Designing a minibinder against a DUF6957 family protein

This site sets aromatic and aliphatic side chains among charged ones, on strands bordered by loops. A binder has to cover oily surface without leaving charges buried and unpaired. The target is a DUF6957 family protein from Pseudomonadaceae, possibly one domain of it, and the binder is a helical protein of 94 residues. All structures and binding effects here are computed, not measured.

Target sequence: MSEDQARVIYRDSGVESMAIVRDWFVIPNDFDEWEWPPVPDYSLVKPFKLFCGEILEDRKQRDLGEVYITSYLRFFVNNNSFITANTTYLLVGEGGIVKNYNAVIEETLVDQILKFD

Starting design: PSLNSLAFQIFQLIARNKGFSREERRDLYRAVFRAMSATSPGASDGEARAEALLEVLEAMREARPDDPEVQEKLREIRAEVREVLARIRAERAQ

Structure prediction before any mutation:
Amino acid sequence: MSEDQARVIYRDSGVESMAIVRDWFVIPNDFDEWEWPPVPDYSLVKPFKLFCGEILEDRKQRDLGEVYITSYLRFFVNNNSFITANTTYLLVGEGGIVKNYNAVIEETLVDQILKFD
Amino acid sequence: PSLNSLAFQIFQLIARNKGFSREERRDLYRAVFRAMSATSPGASDGEARAEALLEVLEAMREARPDDPEVQEKLREIRAEVREVLARIRAERAQ
Repeated sequence: MSEDQARVIYRDSGVESMAIVRDWFVIPNDFDEWEWPPVPDYSLVKPFKLFCGEILEDRKQRDLGEVYITSYLRFFVNNNSFITANTTYLLVGEGGIVKNYNAVIEETLVDQILKFD
Repeated sequence: PSLNSLAFQIFQLIARNKGFSREERRDLYRAVFRAMSATSPGASDGEARAEALLEVLEAMREARPDDPEVQEKLREIRAEVREVLARIRAERAQ
């Protein structure tokens, strides 16, 4: 989505934990054994995380650093909202999907995630 | 440190260096992800990834020669990647 669209949603939404991010990449991530607490129920989350190259706004005003990798995906809405158990990330501009090989990134993967719910 | 942790340090360095344009930062992030996905016939995945990361680090060094803090951090990361690469090659020679 555009930055202006994201800022309207961010301003008007009552969602407590919301962020606006740019330069984002969806990362396939088979649950990492080094992440504690234990991985949540597979029926509630999907094995994807979001790499955030730039955080434009964070309603919780967290100190996430220069770049950030989120917790696991619960819902990917309208191909522009990455929702975790904790936060809704509004996705500004173009992004990508990290793959295990040098393949062209396609939005079809994201649509498949959403249809699974 | 693992190649994954070194790649994350490279991401942080790209983001912290305000001299890169937004387009340059995105291209560099993409280059790091491509490097971490690298494979090569006749080499292990770790070897291919380490060599690809060294190429990204060299491109960053050439792009910002006048920033001493960036150059120092690039030298540190490069040395660590070379150490990982040397270890992988030593293991394959056995």

Each candidate makes substitutions in the binder, beginning from the best design so far, and is compared with that design.

The first candidate combines F33L and S40A. Binder F33, on helix 2, rests against target F25, F51 and V98, while loop residue S40 has no steady contact. We'd expect binding to be stronger than the starting design's, and both substitutions are carried forward. The pose shifts: L33 adds target I27 and binder M36 reaches target F31, although binder Y29 loses its hydrogen bond to the target's G53 backbone. Leucine may fit this hydrophobic patch more easily, but its effect is not separated from that of S40A.

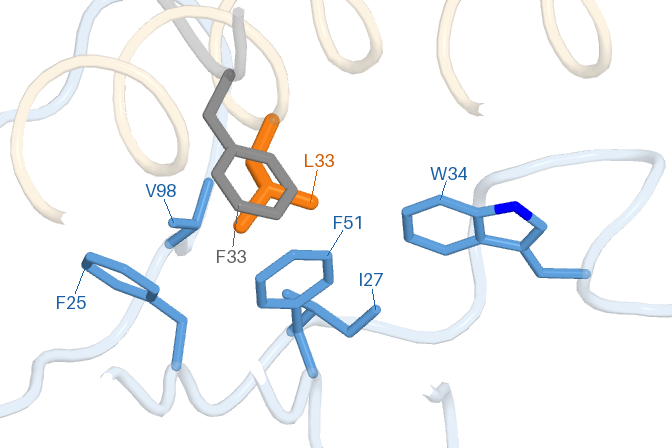
F33L beside target F25, I27, F51 and V98, with the old side chain gray, the new one orange and the target's residues blue. Dashes in these pictures mark polar contacts in a single prediction; a bond that most other predictions lack is treated as absent in the text.

Next come R26W, Y29W and L33R, all on helix 2. Binder R26 forms a salt bridge with target D23, Y29 lies against target F51, G53 and V67, and L33 fills the hydrophobic patch. The model predicts severely impaired binding and finds no reliable pose. Burying arginine among oily side chains is one plausible cause.

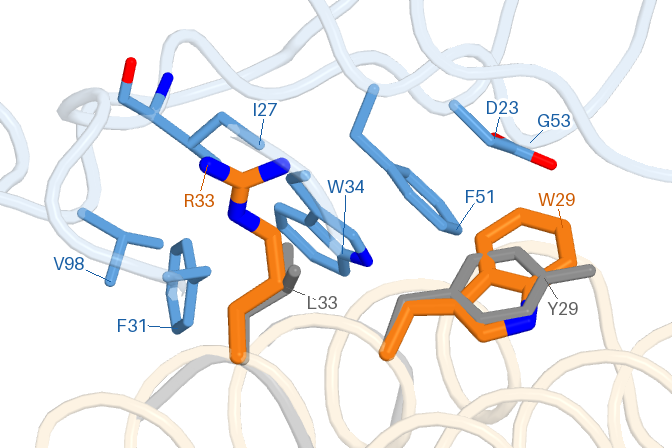
L33R and Y29W, overlaid on the earlier pose, with target I27, F51, G53 and V98.

S37E and A38M alter the end of helix 2, where S37 grazes target F31, V98, N100 and Y101, and loop residue A38 touches Y101. The pair is expected to weaken the complex greatly. No dependable arrangement emerges, perhaps because longer side chains crowd the target's loop.

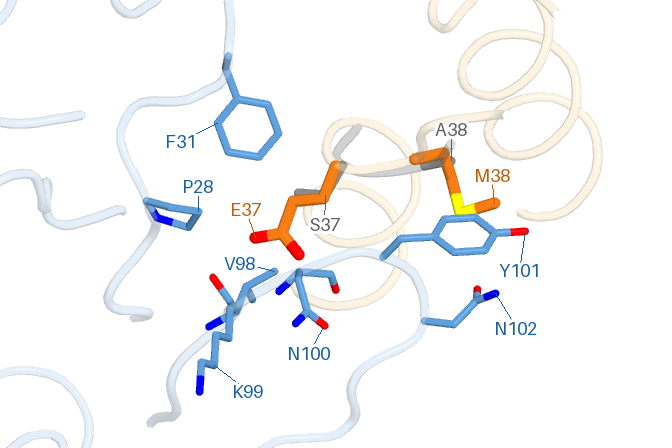
S37E and A38M, overlaid on the earlier pose, with target F31, V98, N100 and Y101.

R34E and S37A change two lightly engaged residues: binder R34 just brushes target V98, and S37 skims the same loop. The modelled binder holds on more tightly, and this becomes the best design so far. E34 still brushes V98, and A37 lightly meets target V98 through Y101, so the contacts explain little. Alanine may steady the helix, or glutamate may suit nearby target K99.

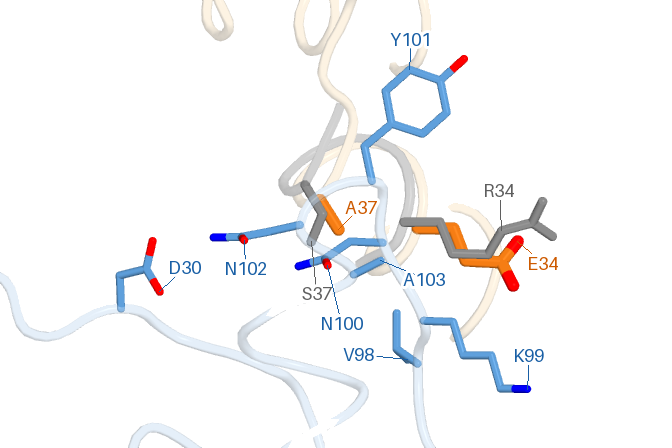
S37A and R34E beside target V98, K99, N100 and Y101.

R26W, A37S and A40F follow. Binder R26 now pairs with both target D23 and E94, A37 skims the loop, and A40 has no lasting contact. The predicted outcome is a loss of engagement. W26 spreads over target D23, W24, F25, G95 and G96, S37 meets target F31, and F40 finds no partner. The extra packing may not repay the lost salt bridges and the loss of binder L33's contact with target I27.

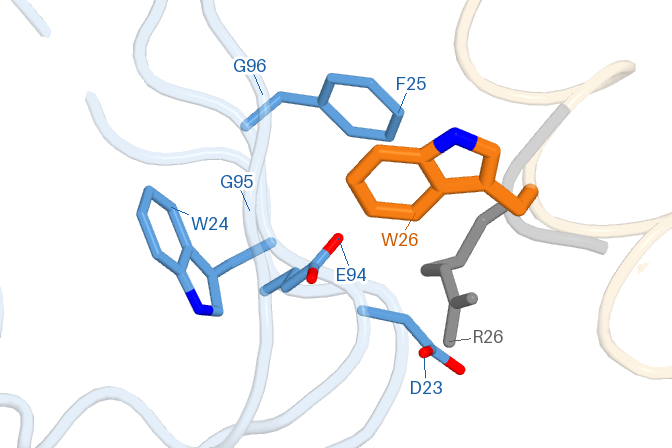
R26W beside target D23, W24, F25 and E94.

Another candidate carries F11M, Y29L and T39I. Binder F11, on helix 1, shares target F51 and V67 with Y29, while T39 grazes target Y101. We'd expect far weaker binding. The model cannot place the binder with confidence, possibly because two rings leave the same surface at once.

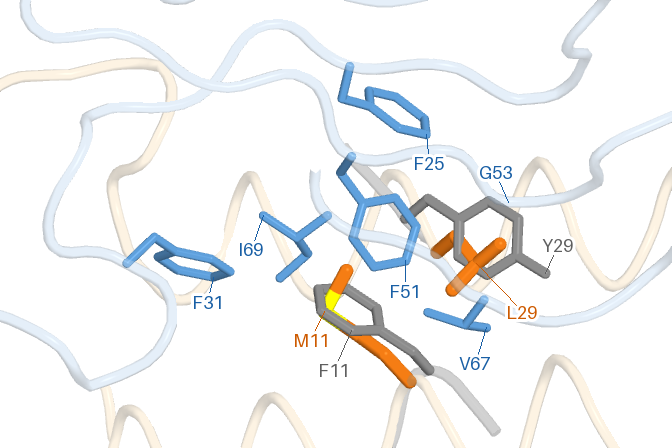
Y29L and F11M beside target F51, G53 and V67.

F8Q and Y29E replace two aromatic residues that both touch target V67. The computed result is badly impaired binding, with no settled pose. Polar side chains are probably a poor cover for this nonpolar stretch of strand.

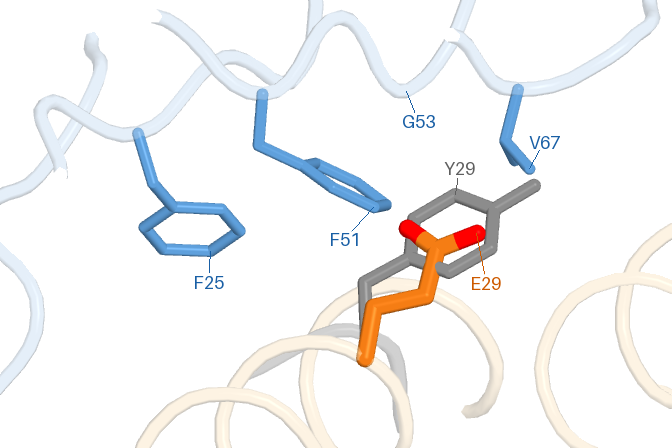
Y29E beside target F25, F51, G53 and V67.

R22S, Y29L and E34L all fall on helix 2. Binder R22 forms salt bridges with target D23 and E54 while lying against the target's own R22; Y29 covers target F51, G53 and V67, and E34 brushes V98. The complex is expected to be much weaker, and its geometry is uncertain. Losing the salt bridges, the ring or both could account for this.

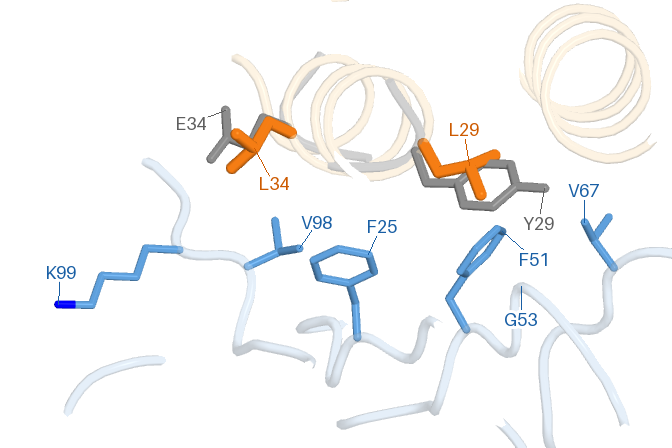
Y29L and E34L, overlaid on the earlier pose, with target F51, G53, V67 and V98.

Y29L and L33Y swap two binder residues that both contact target F51. The binder is predicted to hold on far more loosely, with no trustworthy pose. Its composition is unchanged, which suggests that the location of the ring matters.

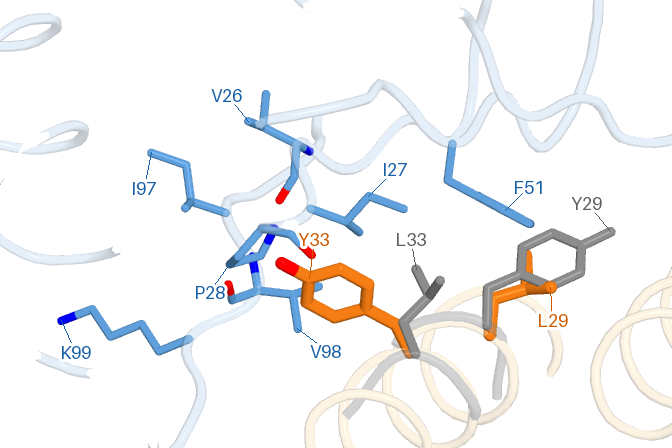
L33Y and Y29L, overlaid on the earlier pose, with target I27, F51 and V98.

A15S, L33F and E51R span three helices. Binder A15 touches target E66, L33 sits in its patch, and E51 has no steady contact. The predicted loss of engagement is large. F33 keeps leucine's four partners, but S15 only grazes target G65, E66 and V67, and binder R16 loses its contact with E66. Helix 1 may be loosening, though these changes hardly explain so large a drop.

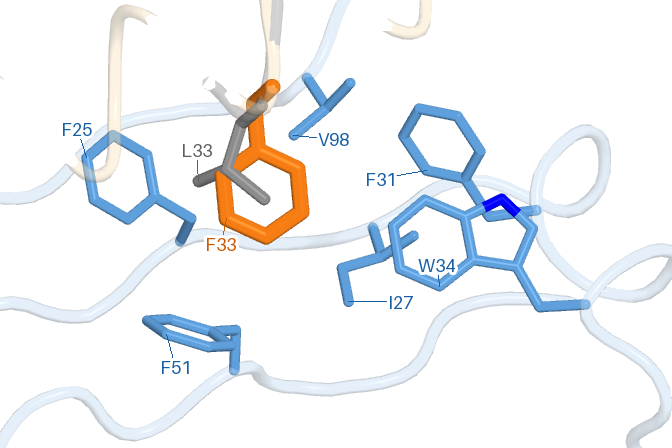
L33F beside target F25, I27, F51 and V98.

L33H comes with A40L, changing one residue that contacts target F25, I27, F51 and V98 and one with no regular partner. We'd expect binding to be much weaker. No convincing pose appears, and histidine is probably too polar for these surroundings.

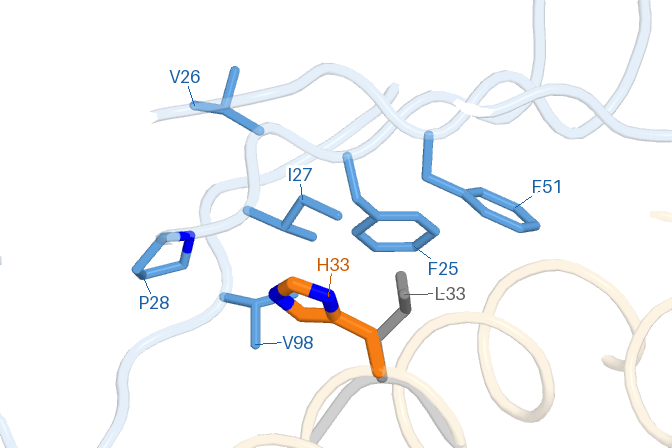
L33H, overlaid on the earlier pose, with target F25, I27, F51 and V98.

R22Y and A40Y replace the arginine paired with target D23 and E54, and the unengaged loop alanine. The model points to impaired binding. Y22 lies against target R22 and D23 and hydrogen-bonds to D23, binder R26 shifts its packing from target D23 to F25, and Y40 makes no steady contact. A neutral hydrogen bond may be a poor exchange for the salt bridges, even with the neighboring like charges relieved.

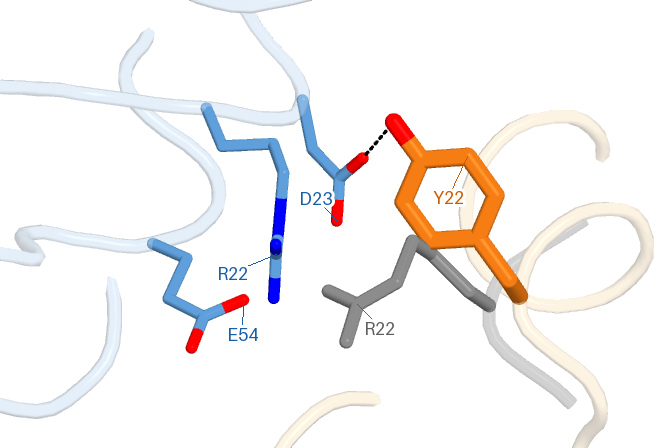
R22Y beside target R22, D23 and E54.

L33V, T39K and A40R alter the leucine in the hydrophobic patch, the threonine grazing target Y101, and the free alanine beside it. They are expected to weaken the complex. V33 retains all four partners, K39 rests on target N100 and Y101, and R40 finds none. The contacts give no clear cause, though the shorter valine may fill the patch less well.

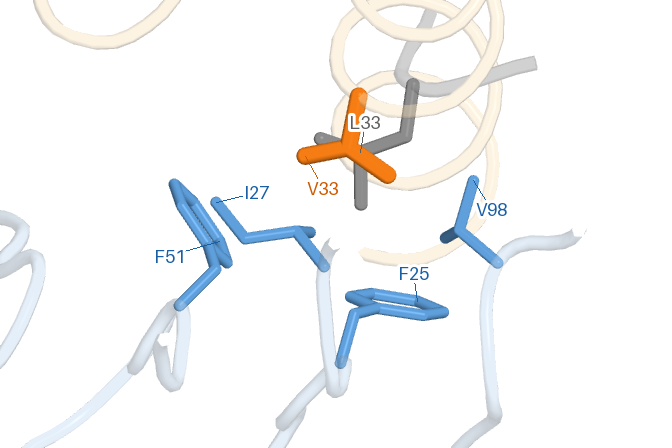
L33V beside target F25, I27, F51 and V98.

Y29E and R30W change neighbors on helix 2, with Y29 over target F51, G53 and V67 and R30 against target F25. The predicted hold is far looser, and the binder's placement is unresolved. A carboxylate on nonpolar surface is again a likely burden, and tryptophan may add crowding.

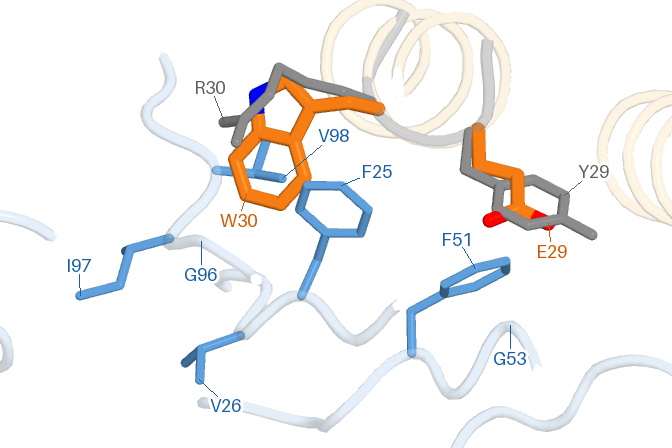
Y29E and R30W, overlaid on the earlier pose, with target F25, F51 and G53.

R26Q and A40V replace the arginine bridging target D23 and E94, and the contact-free alanine. Predicted engagement is about the same, so the best design so far stays. Q26 hydrogen-bonds to target D23 and the E94 backbone, while V40 remains unengaged. Hydrogen bonds can apparently stand in for charge at this position.

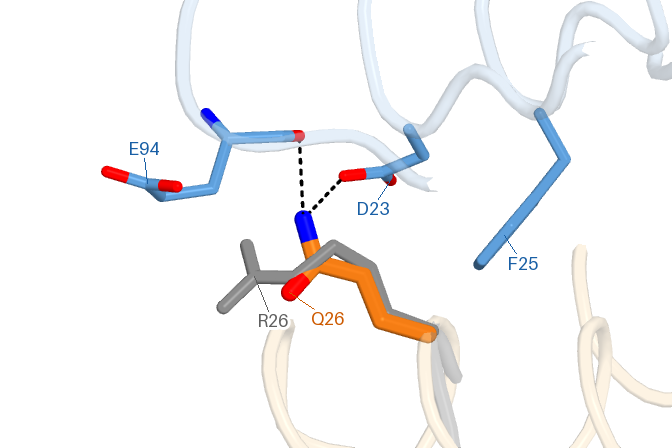
R26Q beside target D23, F25 and E94.

R22E and L33D put acids in place of the arginine that pairs with target D23 and E54 and the leucine in the hydrophobic patch. We'd expect far weaker binding, and no pose is credible. E22 would face like charges and D33 would be buried, so either could be responsible.

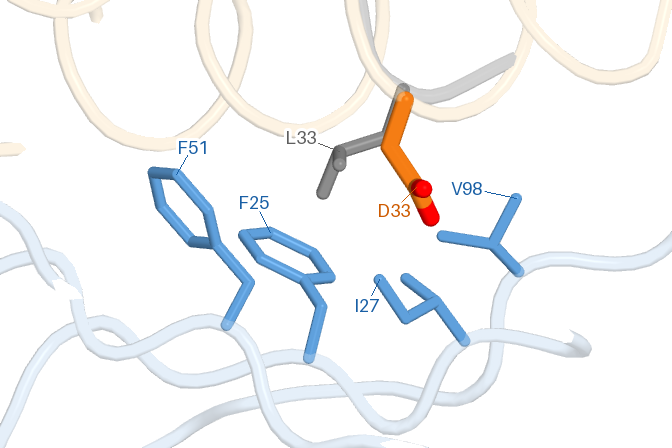
L33D, overlaid on the earlier pose, with target F25, I27, F51 and V98.

R26D, A37T and P41Y affect the partner of target D23 and E94, the alanine skimming target V98 through Y101, and a loop proline without steady contacts. Modelled binding is greatly impaired, with no well-defined pose. Repulsion between D26 and the target's two acids is a reasonable suspect, though the other substitutions may contribute.

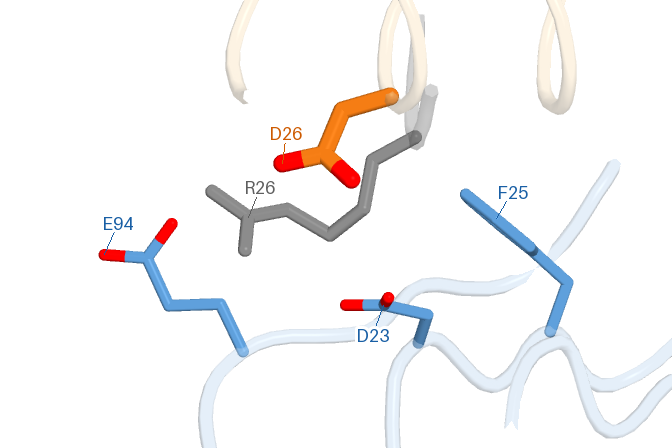
R26D, overlaid on the earlier pose, with target D23, F25 and E94.

N4H, F11L and D27S come together. Binder N4 on helix 1 and D27 on helix 2 have no steady contacts, while F11 touches target F51 and V67. The set is expected to strengthen the complex and is kept. H4 lies against target F31 and D32 and hydrogen-bonds to the F31 backbone, L11 keeps only F51, and S27 stays unengaged. Binder F8 regains target I69, and binder Y29 and R30 hydrogen-bond to the target backbone at G53 and I97. The new anchor and a smaller residue 11 may let both helices seat better, but no substitution is tested alone.

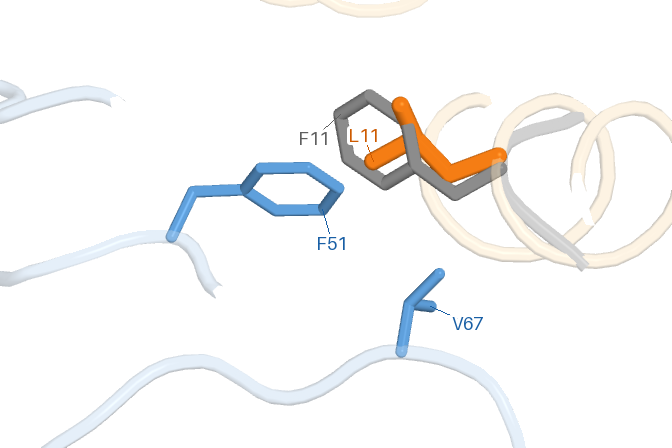
F11L beside target F51 and V67, with the old binder overlaid on the new pose.

That candidate is the best design overall, carrying N4H, F11L, D27S, F33L, R34E, S37A and S40A. It is predicted to bind far better than the starting design, and its interface is modelled with confidence.

Final design: PSLHSLAFQILQLIARNKGFSREERRSLYRAVLEAMAATAPGASDGEARAEALLEVLEAMREARPDDPEVQEKLREIRAEVREVLARIRAERAQ

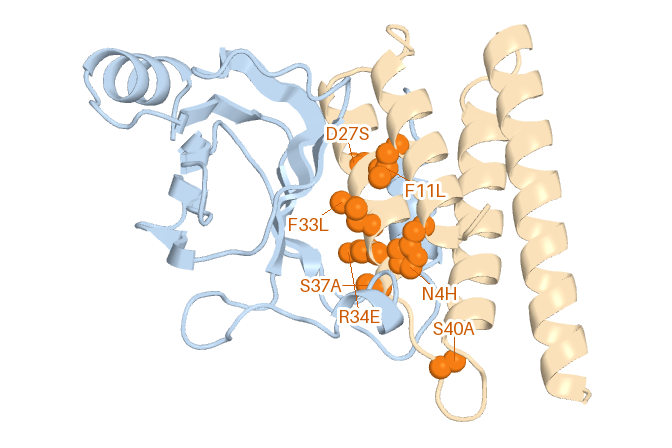
The whole final complex, with the target pale blue, the binder pale orange and side chains that differ from the start as orange spheres.

The predictions favor a hydrophobic center on helix 2: leucine at binder position 33 against target F25, I27, F31, F51 and V98, and tyrosine at 29 covering the strands and bonding to the G53 backbone. Every candidate replacing Y29 loses a reliable pose, although each also carries other substitutions. Helix 1 extends the cover, with F8 on target V67 and I69 and L11 on F51.

Around this center, the predictions favor polar partners: binder H4 and R30 for the target backbone, R16 for target E66, R22 for target D23 and E54, and arginine or glutamine at 26 for target D23 and E94. Binder E34, M36 and a small A37 line the edge, while position 40 makes no steady contact in any modelled pose. They argue against charged or polar residues at 33, smaller or acidic ones at 29, acids at 22 or 26, and added bulk at 37 and 38, with the caution that all these preferences are inferred from substitutions made in combination.